Reading the Edits to an Antibody Against a Barstar Domain Protein

The starting design is an antibody Fv with these VH and VL chains: VH: EVQLVQSGAEVKKPGSSVKVSCKASGGTFRSLGISWVRQAPGQGLEWMGVINLLSGYTDYAQKFQGRVTITADESTSTAYMELSSLRSEDTAVYYCARRAVITEGEARYYWGQGTLVTVSS VL: NFMLTQPHSVSESPGKTVTISCTRSSGNIGIYGVQWYQQRPGSAPTTVIYRNSNRPSGVPDRFSGSIDSSSNSASLTISGLKTEDEADYYCQSSDDSIYLMVFGGGTKLTVL

Its target is a barstar (barnase inhibitor) domain-containing protein from Caulobacteraceae: MKRIEIDVAACRNPKEFGRVLQEAILALPGHGSSIEAFVDSMVFGTMSELSPPYMITVNGATNPEVRAFAERLSNAIGQARLERRTRRGDDSEVVLKVA

A model of the two together, with the target as the first chain:
């Protein structure tokens, strides 16, 4: 399992967090910064060069808006993985962990 | 090793079009995208646009919107940049640049050798 | 939209140290990152620094990059200057699109 640490202490809003995460997943041109964009790329694998399995640990999420966004994304990834297992019978082993 | 090899120099008349190719090769790494950048004589570097080789997504600098078309052939790992309605101001060296993954977590830009396009009457 | 501002030229003697600045007009330069390119006359640019401070394999360790958050600027520092370092140097950064390339105007380094 690939383990990647990102430091988001300098991020002042969810958009800046999204930019840091895009770099960490090796996002392709055209990748958006919404929760839906990241679920699509991370769980369904269409806009990212980083191949599962991997865990990304988010460090320094002290800004409340950044922390809330990261936690919502972590939960959305989990829900999308459950839905994928239920509907397709397979999985994408991707974890976003907010420290 | 990652390499970008571009098509040869061209001499064009005003009002015509030019299509420059950029073939990516080397290693086991994949392109994250191919950008086109130009440099007029004695001038700086100017970004023109980008293509996502897997999806075909493109984005163009506003200055070139409507005159530039960037395409790709994934099967040959080749990107193309076509610039239409050429003017003398379009005389420049045209570069492709590729952000490529070297190792897990490392990605950087590699540049083609450049293609001189001269627009003269 | 944003701009990157570099000095037009710098010069220094062999063996000395030079610093080339690159100031970003808006957006946090540390978040969007900075690449530095060296371009010799008649040649394509080559990467000497990527993602603020990382040095590609084969680039001498006398090249270093840094960020100053308070002035929203980046610096390329070249120590132990050699005549072969005489070139144009460009900083480059991006925005939310990750692949937009915005270049500074370039800095001509003369080694005398």
């Amino acid at each position: 399992m690939k383990r990647i640490e990102i430091d988001v202490a300098a991020c002042r809003n969810p958009k800046e967090f999204g930019r840091v995460l895009q770099e960490a997943i090796l996002a392709l041109p055209g990748h958006g910064s919404s929760i839906e964009a990241f679920v699509d790329s991370m769980v369904f694998g269409t806009m990212s060069e980083l191949s599962p399995p991997y865990m990304i640990t988010v460090n320094g999420a002290t800004n409340p808006e950044v922390r809330a966004f990261a936690e919502r994304l972590s939960n959305a990834i989990g829900q999308a993985r459950l839905e994928r297992r239920t509907r397709r019978g397979d999985d994408s082993e991707v974890v976003l962990k907010v420290a | 090793e990652v390499q970008l090899v571009q098509s040869g120099a061209e001499v064009k008349k005003p009002g015509s079009s030019v299509k420059v190719s950029c073939k990516a090769s080397g290693g086991t790494f994949r392109s994250l995208g191919i950008s086109w950048v130009r440099q007029a004589p004695g001038q700086g570097l100017e970004w023109m646009g980008v293509i996502n080789l897997l999806s075909g997504y493109t984005d163009y600098a506003q200055k070139f919107q409507g005159r530039v078309t960037i395409t790709a052939d994934e099967s040959t790992s080749t990107a193309y940049m076509e610039l239409s309605s050429l003017r003398s101001e379009d005389t420049a060296v045209y570069y492709c640049a590729r952000r490529a993954v070297i190792t897990e977590g490392e990605a950087r830009y590699y540049w083609g050798q450049g293609t001189l396009v001269t627009v003269s009457s | 939209n944003f701009m990157l501002t570099q000095p037009h030229s710098v010069s220094e003697s062999p063996g000395k140290t030079v610093t080339i600045s690159c100031t970003r007009s808006s957006g946090n330069i540390g978040i969007y990152g900075v690449q530095w390119y060296q371009q010799r006359p008649g040649s394509a640019p080559t990467t000497v620094i990527y993602r603020n401070s990382n040095r590609p394999s084969g680039v001498p360790d006398r090249f270093s990059g840094s960020i100053d958050s308070s002035s929203n600027s980046a610096s390329l520092t070249i120590s132990g200057l050699k005549t072969e370092d005489e070139a144009d140097y460009y900083c480059q950064s991006s925005d939310d699109s990750i692949y937009l390339m915005v270049f500074g105007g370039g800095t001509k380094l003369t080694v005398l």

Every structure and binding effect here is computed rather than measured. Numbering runs sequentially along each chain, and binder residues carry the prefix VH or VL.

VL sits against a target helix. VL I31 packs among target A10, C11, E16, R19 and V20, VL Y32 lies against R19, and VL I98 covers R19, Q22 and E23. VH mostly meets the neighboring loops, around target L26, L28, P29 and E49, while VH R99 forms a salt bridge with E23.

1. Is VL I31L, in CDR-L1, likely to strengthen binding? No, it probably weakens it greatly. Isoleucine fits where the target's A10 and C11 meet the helix, whereas the leucine mutant cannot be placed reliably. The two side chains are alike in size and hydrophobicity, which suggests that branching close to the backbone matters here.

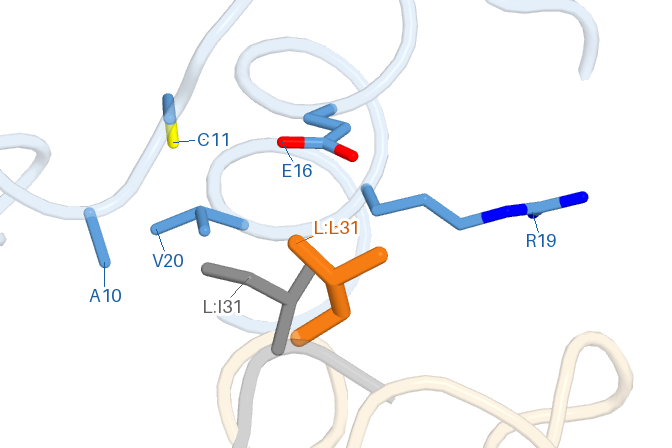
VL I31L, with the old side chain in gray, the new one in orange, and target A10, C11, E16, R19 and V20 in blue. Throughout, dashed lines are the polar contacts of just the one model drawn; the text counts only contacts that most of the models share.

2. Would swapping the best design so far for the VL I31R mutant be an improvement? No, a large setback is predicted. No convincing bound arrangement emerges. A long, positive side chain plausibly suits neither the space that isoleucine fills nor the charge of nearby target R19.

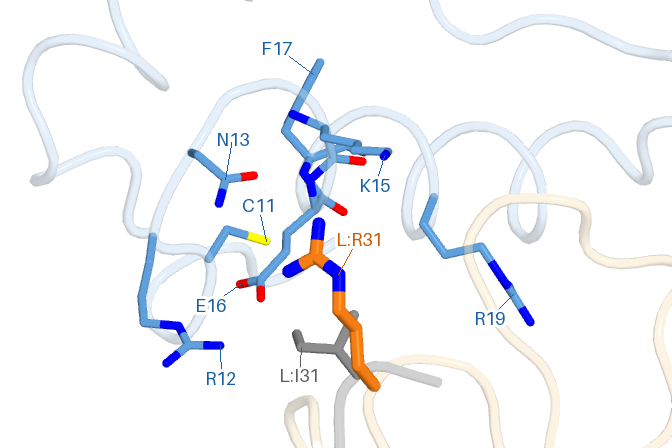
VL I31R laid onto the earlier pose, near target C11, R12, K15, E16 and R19.

3. Does binding go up, go down or stay flat after VL Y32W? Down, by prediction. This CDR-L1 tyrosine packs against target R19 and hydrogen-bonds to it through the backbone. Tryptophan may be too bulky, though the mutant's position is too uncertain to show why.

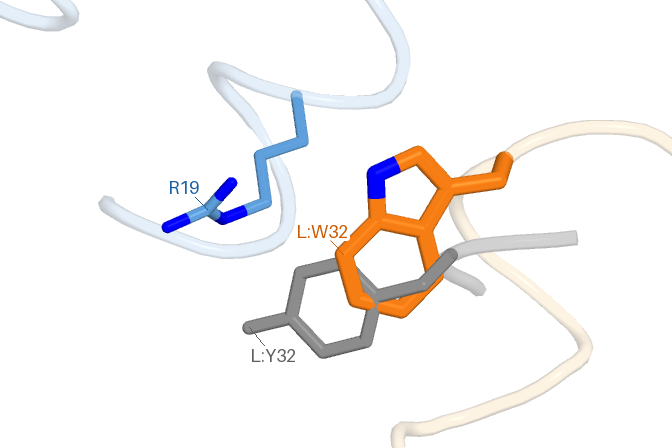
VL Y32W beside target R19.

4. Would you expect VH F29L and VH R99L together to hurt the interaction? No, they are predicted to help, and both are carried forward. VH position 29, in CDR-H1, has no stable target contact before or after. In CDR-H3, VH L99 gives up the salt bridge to target E23 and makes no lasting contact in its place. Elsewhere, VL N28 gains hydrogen bonds to target E16 and the A10 backbone, and packs against R12. The benefit may be indirect, and neither edit can be credited alone.

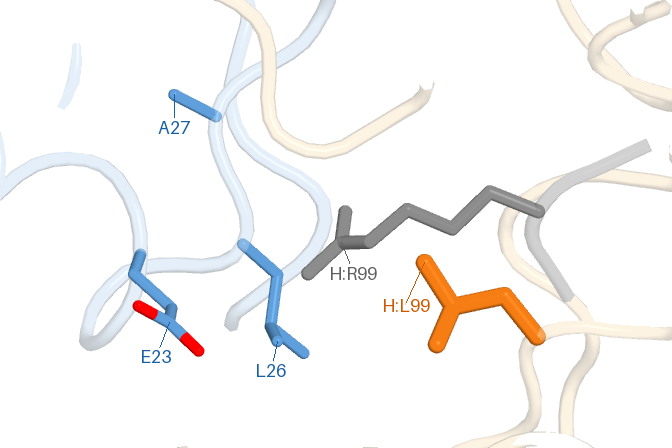
VH R99L near target E23, L26 and A27.

5. Does the VH N52V mutant bind less well than the best design so far? No, it is predicted to bind better, and the edit is kept. By now the CDR-H2 asparagine only grazes target L28, whereas valine rests against P29. VH L54 also gains contact with target E49 and VL I98 with L26, though VL D96 loses its salt bridge to K15. A compact nonpolar group seems to suit this loop.

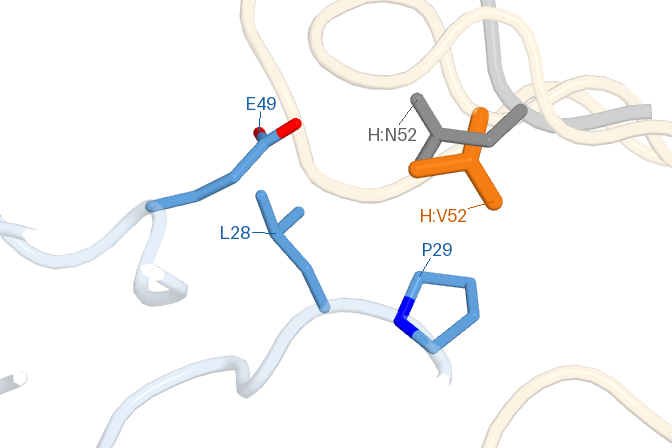
VH N52V near target L28, P29 and E49.

6. Are VH V52Q and VL I98K likely to strengthen binding? No, they probably weaken it severely. The valine touches target P29 and the CDR-L3 isoleucine lies across R19, E23 and L26, but the mutant has no dependable placement. Both edits put polar groups at packing sites, so either could be responsible.

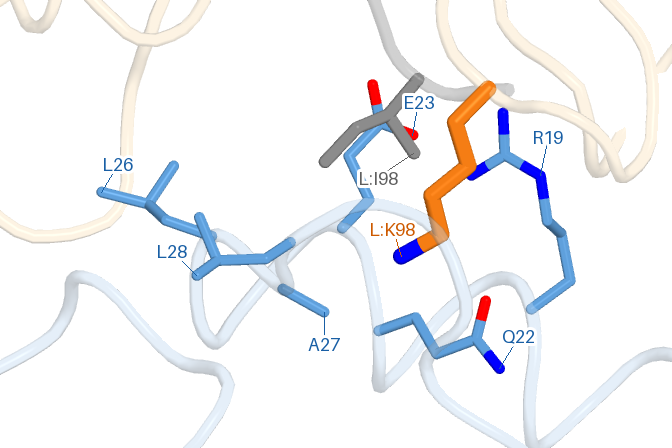
VL I98K among target R19, Q22, E23, L26, A27 and L28.

7. Would a mutant with VH R30I and VL Y32R improve on the best design so far? No, it is a major predicted setback. VH R30 only brushes target E49, while VL Y32 supports R19, and the mutant's contacts are unresolved. Setting one arginine against another may cause repulsion, but the two edits are not separated.

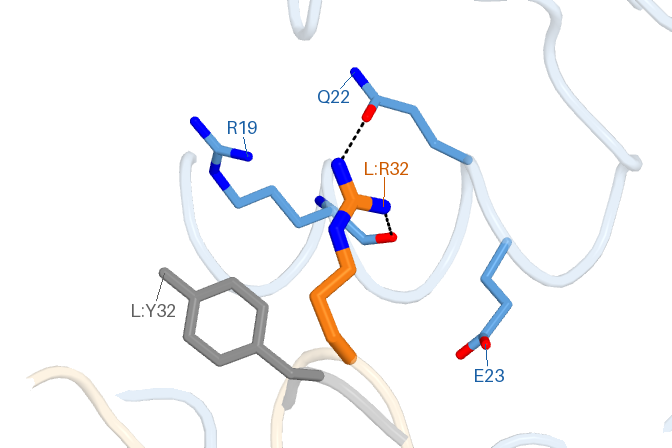
VL Y32R near target R19, Q22 and E23.

8. Up, down or flat: where does VH S55M take binding? Flat, as computed, so serine stays. This CDR-H2 position trades a glancing touch on target P29 for packing against L28, while VL I98 loses its contact with L26. The gain and loss may cancel.

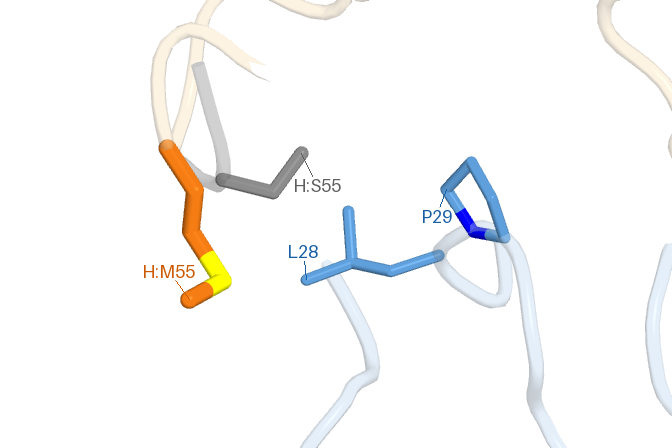
VH S55M beside target L28 and P29.

9. Could you say whether VL N28F is likely to hurt the interaction? Yes, it likely hurts a great deal. Phenylalanine in CDR-L1 touches target A10, R12 and E16, but its ring cannot make asparagine's hydrogen bonds. VL I31 also loses target C11, and VH V52 loses P29. New contacts from VH S55 to target L28 and from the VL G33 backbone to E23 apparently cannot compensate.

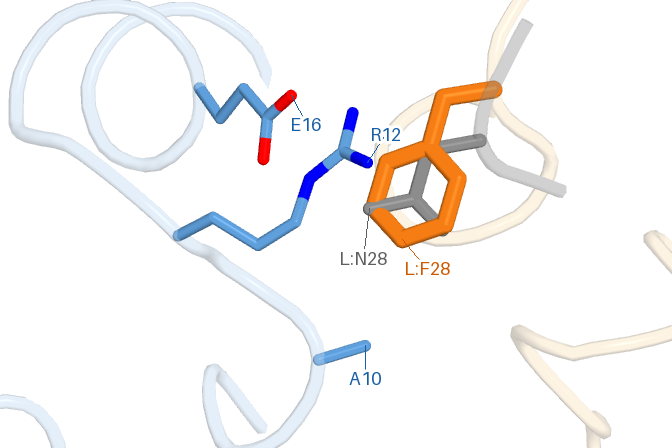
VL N28F beside target A10, R12 and E16.

10. Made on the best design so far, does VL Y32W give a mutant that binds less well? Yes, weaker binding is predicted again. Tryptophan still lies against target R19, but R19 loses its hydrogen bonds to VL S94 and the VL D95 backbone. The larger ring seems to preserve its own contact at its neighbors' expense.

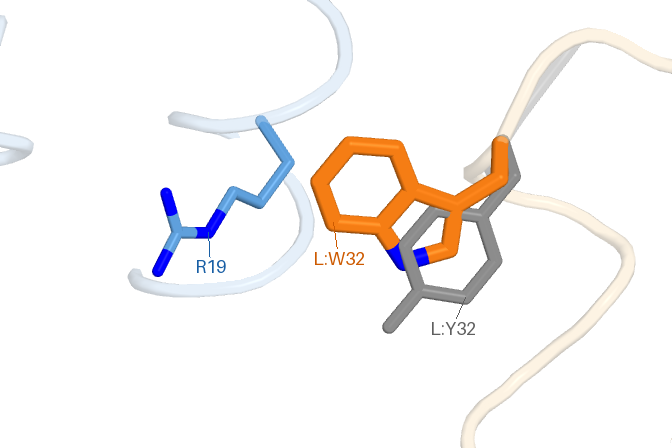
VL Y32W next to target R19.

11. Are VL G30V and VL Y32Q likely to strengthen binding? No, they probably weaken it. Within CDR-L1, valine turns a faint touch on target A10 into packing, and glutamine hydrogen-bonds to R19 where the ring used to rest. Losing the aromatic face may outweigh both gains, although replacing a flexible glycine could also carry a cost.

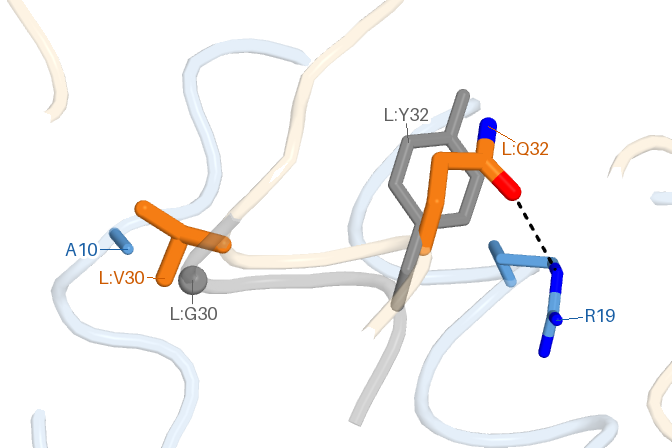
VL G30V and VL Y32Q with target A10 and R19.

12. Would trading the best design so far for the VH V52Y mutant help? No, the modelled result is a large setback. Valine's contact with target P29 gives way to a complex with no trustworthy arrangement. Tyrosine may simply be too large for this spot.

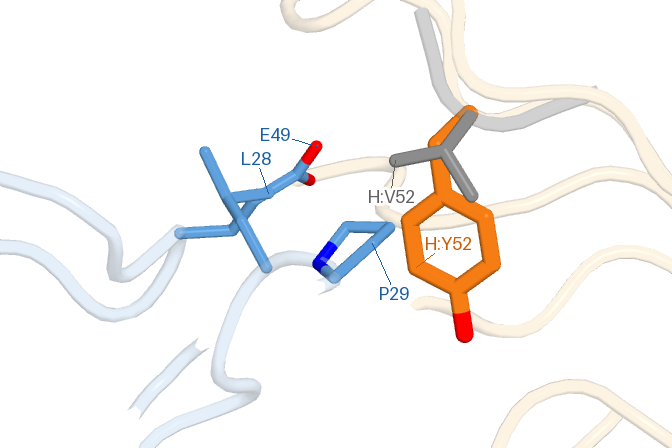
VH V52Y laid onto the earlier pose, near target L28, P29 and E49.

13. Is binding up, down or flat after VL I98P? It is predicted to go down. Proline keeps the contact with target R19 but does not reach E23 or L26. Its short ring covers less of the target and may also constrain CDR-L3.

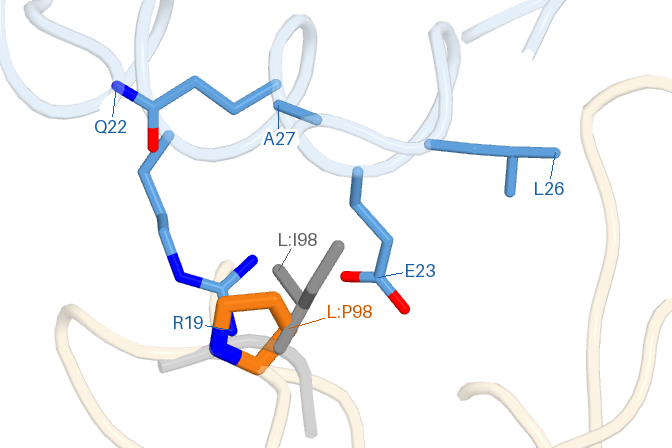
VL I98P near target R19, Q22, E23, L26 and A27.

14. Do you think VH I102T is likely to hurt the interaction? No, it is expected to help, and it is carried forward. The CDR-H3 isoleucine has no consistent contact, and threonine only skims target K2. However, VH E104 gains a backbone-to-backbone hydrogen bond with target R3, while VH L32 loses E49 and VH V52 loses P29. The smaller, more polar residue may let the loop settle beside the target's strand.

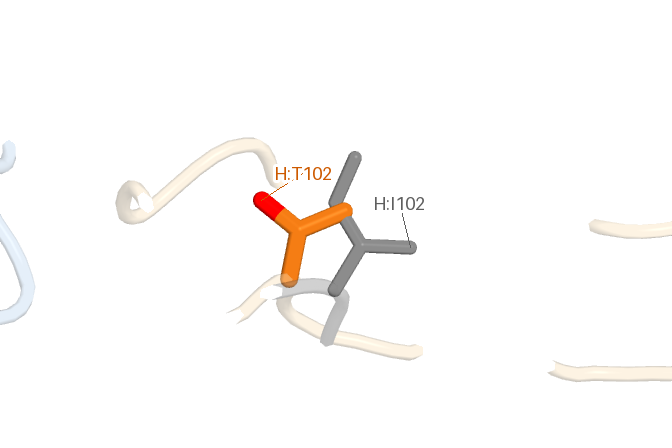
VH I102T, with no target residue close enough to be drawn.

15. Does a mutant with VH Y57T and VL N28D bind less well than the best design so far? Yes, far less well by prediction. VH Y57, in CDR-H2, rests on target P29, and VL N28 hydrogen-bonds to E16 and the A10 backbone, but the mutant cannot be positioned with confidence. Aspartate's side chain cannot donate hydrogen bonds and may repel E16, though the missing tyrosine ring could matter too.

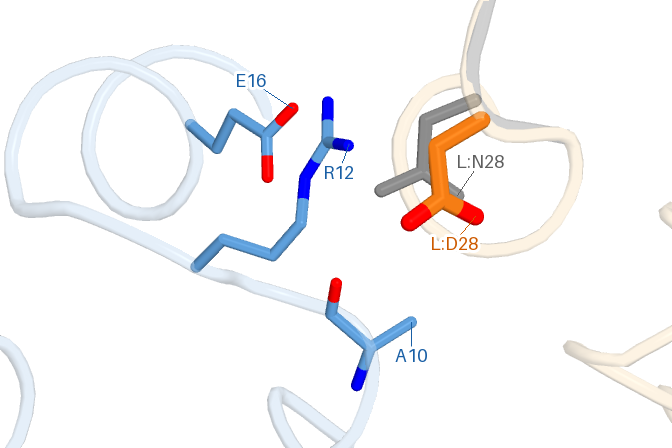
VL N28D laid onto the earlier pose, beside target A10, R12 and E16.

16. Is VL I98Q likely to strengthen binding? No, it probably weakens it sharply. Glutamine gains a hydrogen bond to the backbone of target A27 but gives up packing across R19, Q22 and E23. Even polar residues have nonpolar carbon stems, and covering these appears to be worth more than the new bond.

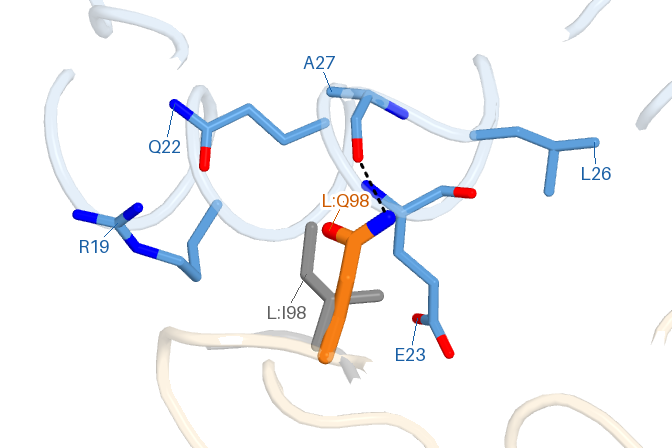
VL I98Q near target R19, Q22, E23, L26 and A27.

17. Would switching to the VH T103E mutant be an improvement? No, it is predicted to be a lateral change, and it is not kept. Either side chain at this CDR-H3 position makes only marginal contact with target M1 and K2. A hydrogen bond appears between VH S31 and target E49 without clear benefit.

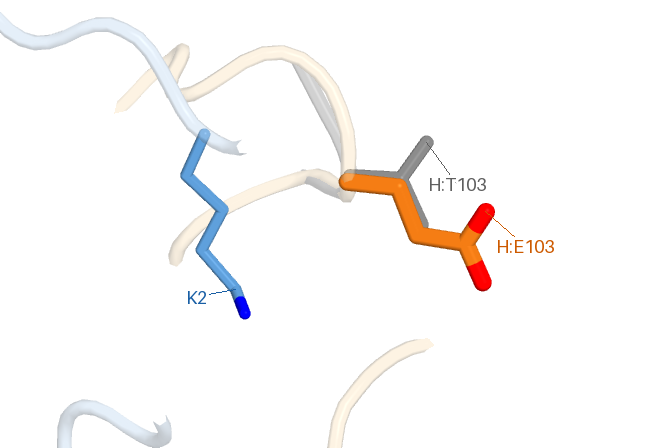
VH T103E near target K2.

The best design overall is mutant 14, which carries VH F29L, N52V, R99L and I102T: VH: EVQLVQSGAEVKKPGSSVKVSCKASGGTLRSLGISWVRQAPGQGLEWMGVIVLLSGYTDYAQKFQGRVTITADESTSTAYMELSSLRSEDTAVYYCARLAVTTEGEARYYWGQGTLVTVSS VL: NFMLTQPHSVSESPGKTVTISCTRSSGNIGIYGVQWYQQRPGSAPTTVIYRNSNRPSGVPDRFSGSIDSSSNSASLTISGLKTEDEADYYCQSSDDSIYLMVFGGGTKLTVL

Its interface is modelled with confidence, and it is predicted to bind far better than the start.

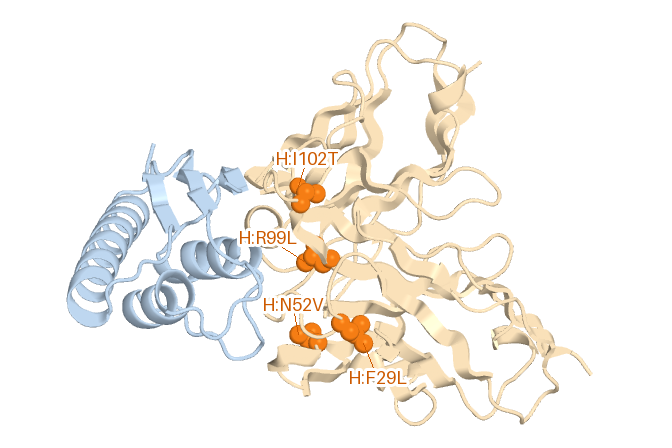
The final complex, with the target in pale blue, the binder in pale orange, and side chains that differ from the start as orange spheres.

The predictions favor a closely fitted VL against the target's helix. That means isoleucine at VL 31 beside target C11 and V20, tyrosine at VL 32 against R19, and isoleucine at VL 98 across R19, Q22 and E23. They also favor asparagine at VL 28, a neutral hydrogen-bond donor for target E16 and the A10 backbone. Around this core, VH L99 and V101 meet target L26, VH L54 and S55 meet L28, VH Y57 and VL Y99 rest on P29, and the VH E104 backbone pairs with R3.

In VH, the predictions favor compact valine at 52 and threonine at 102, with the leucines at 29 and 99 supported only as a pair. They argue against a large ring at VH 52 or VL 28, tryptophan at VL 32, even a close substitute at VL 31, and trading the packing at VL 98 for a hydrogen bond.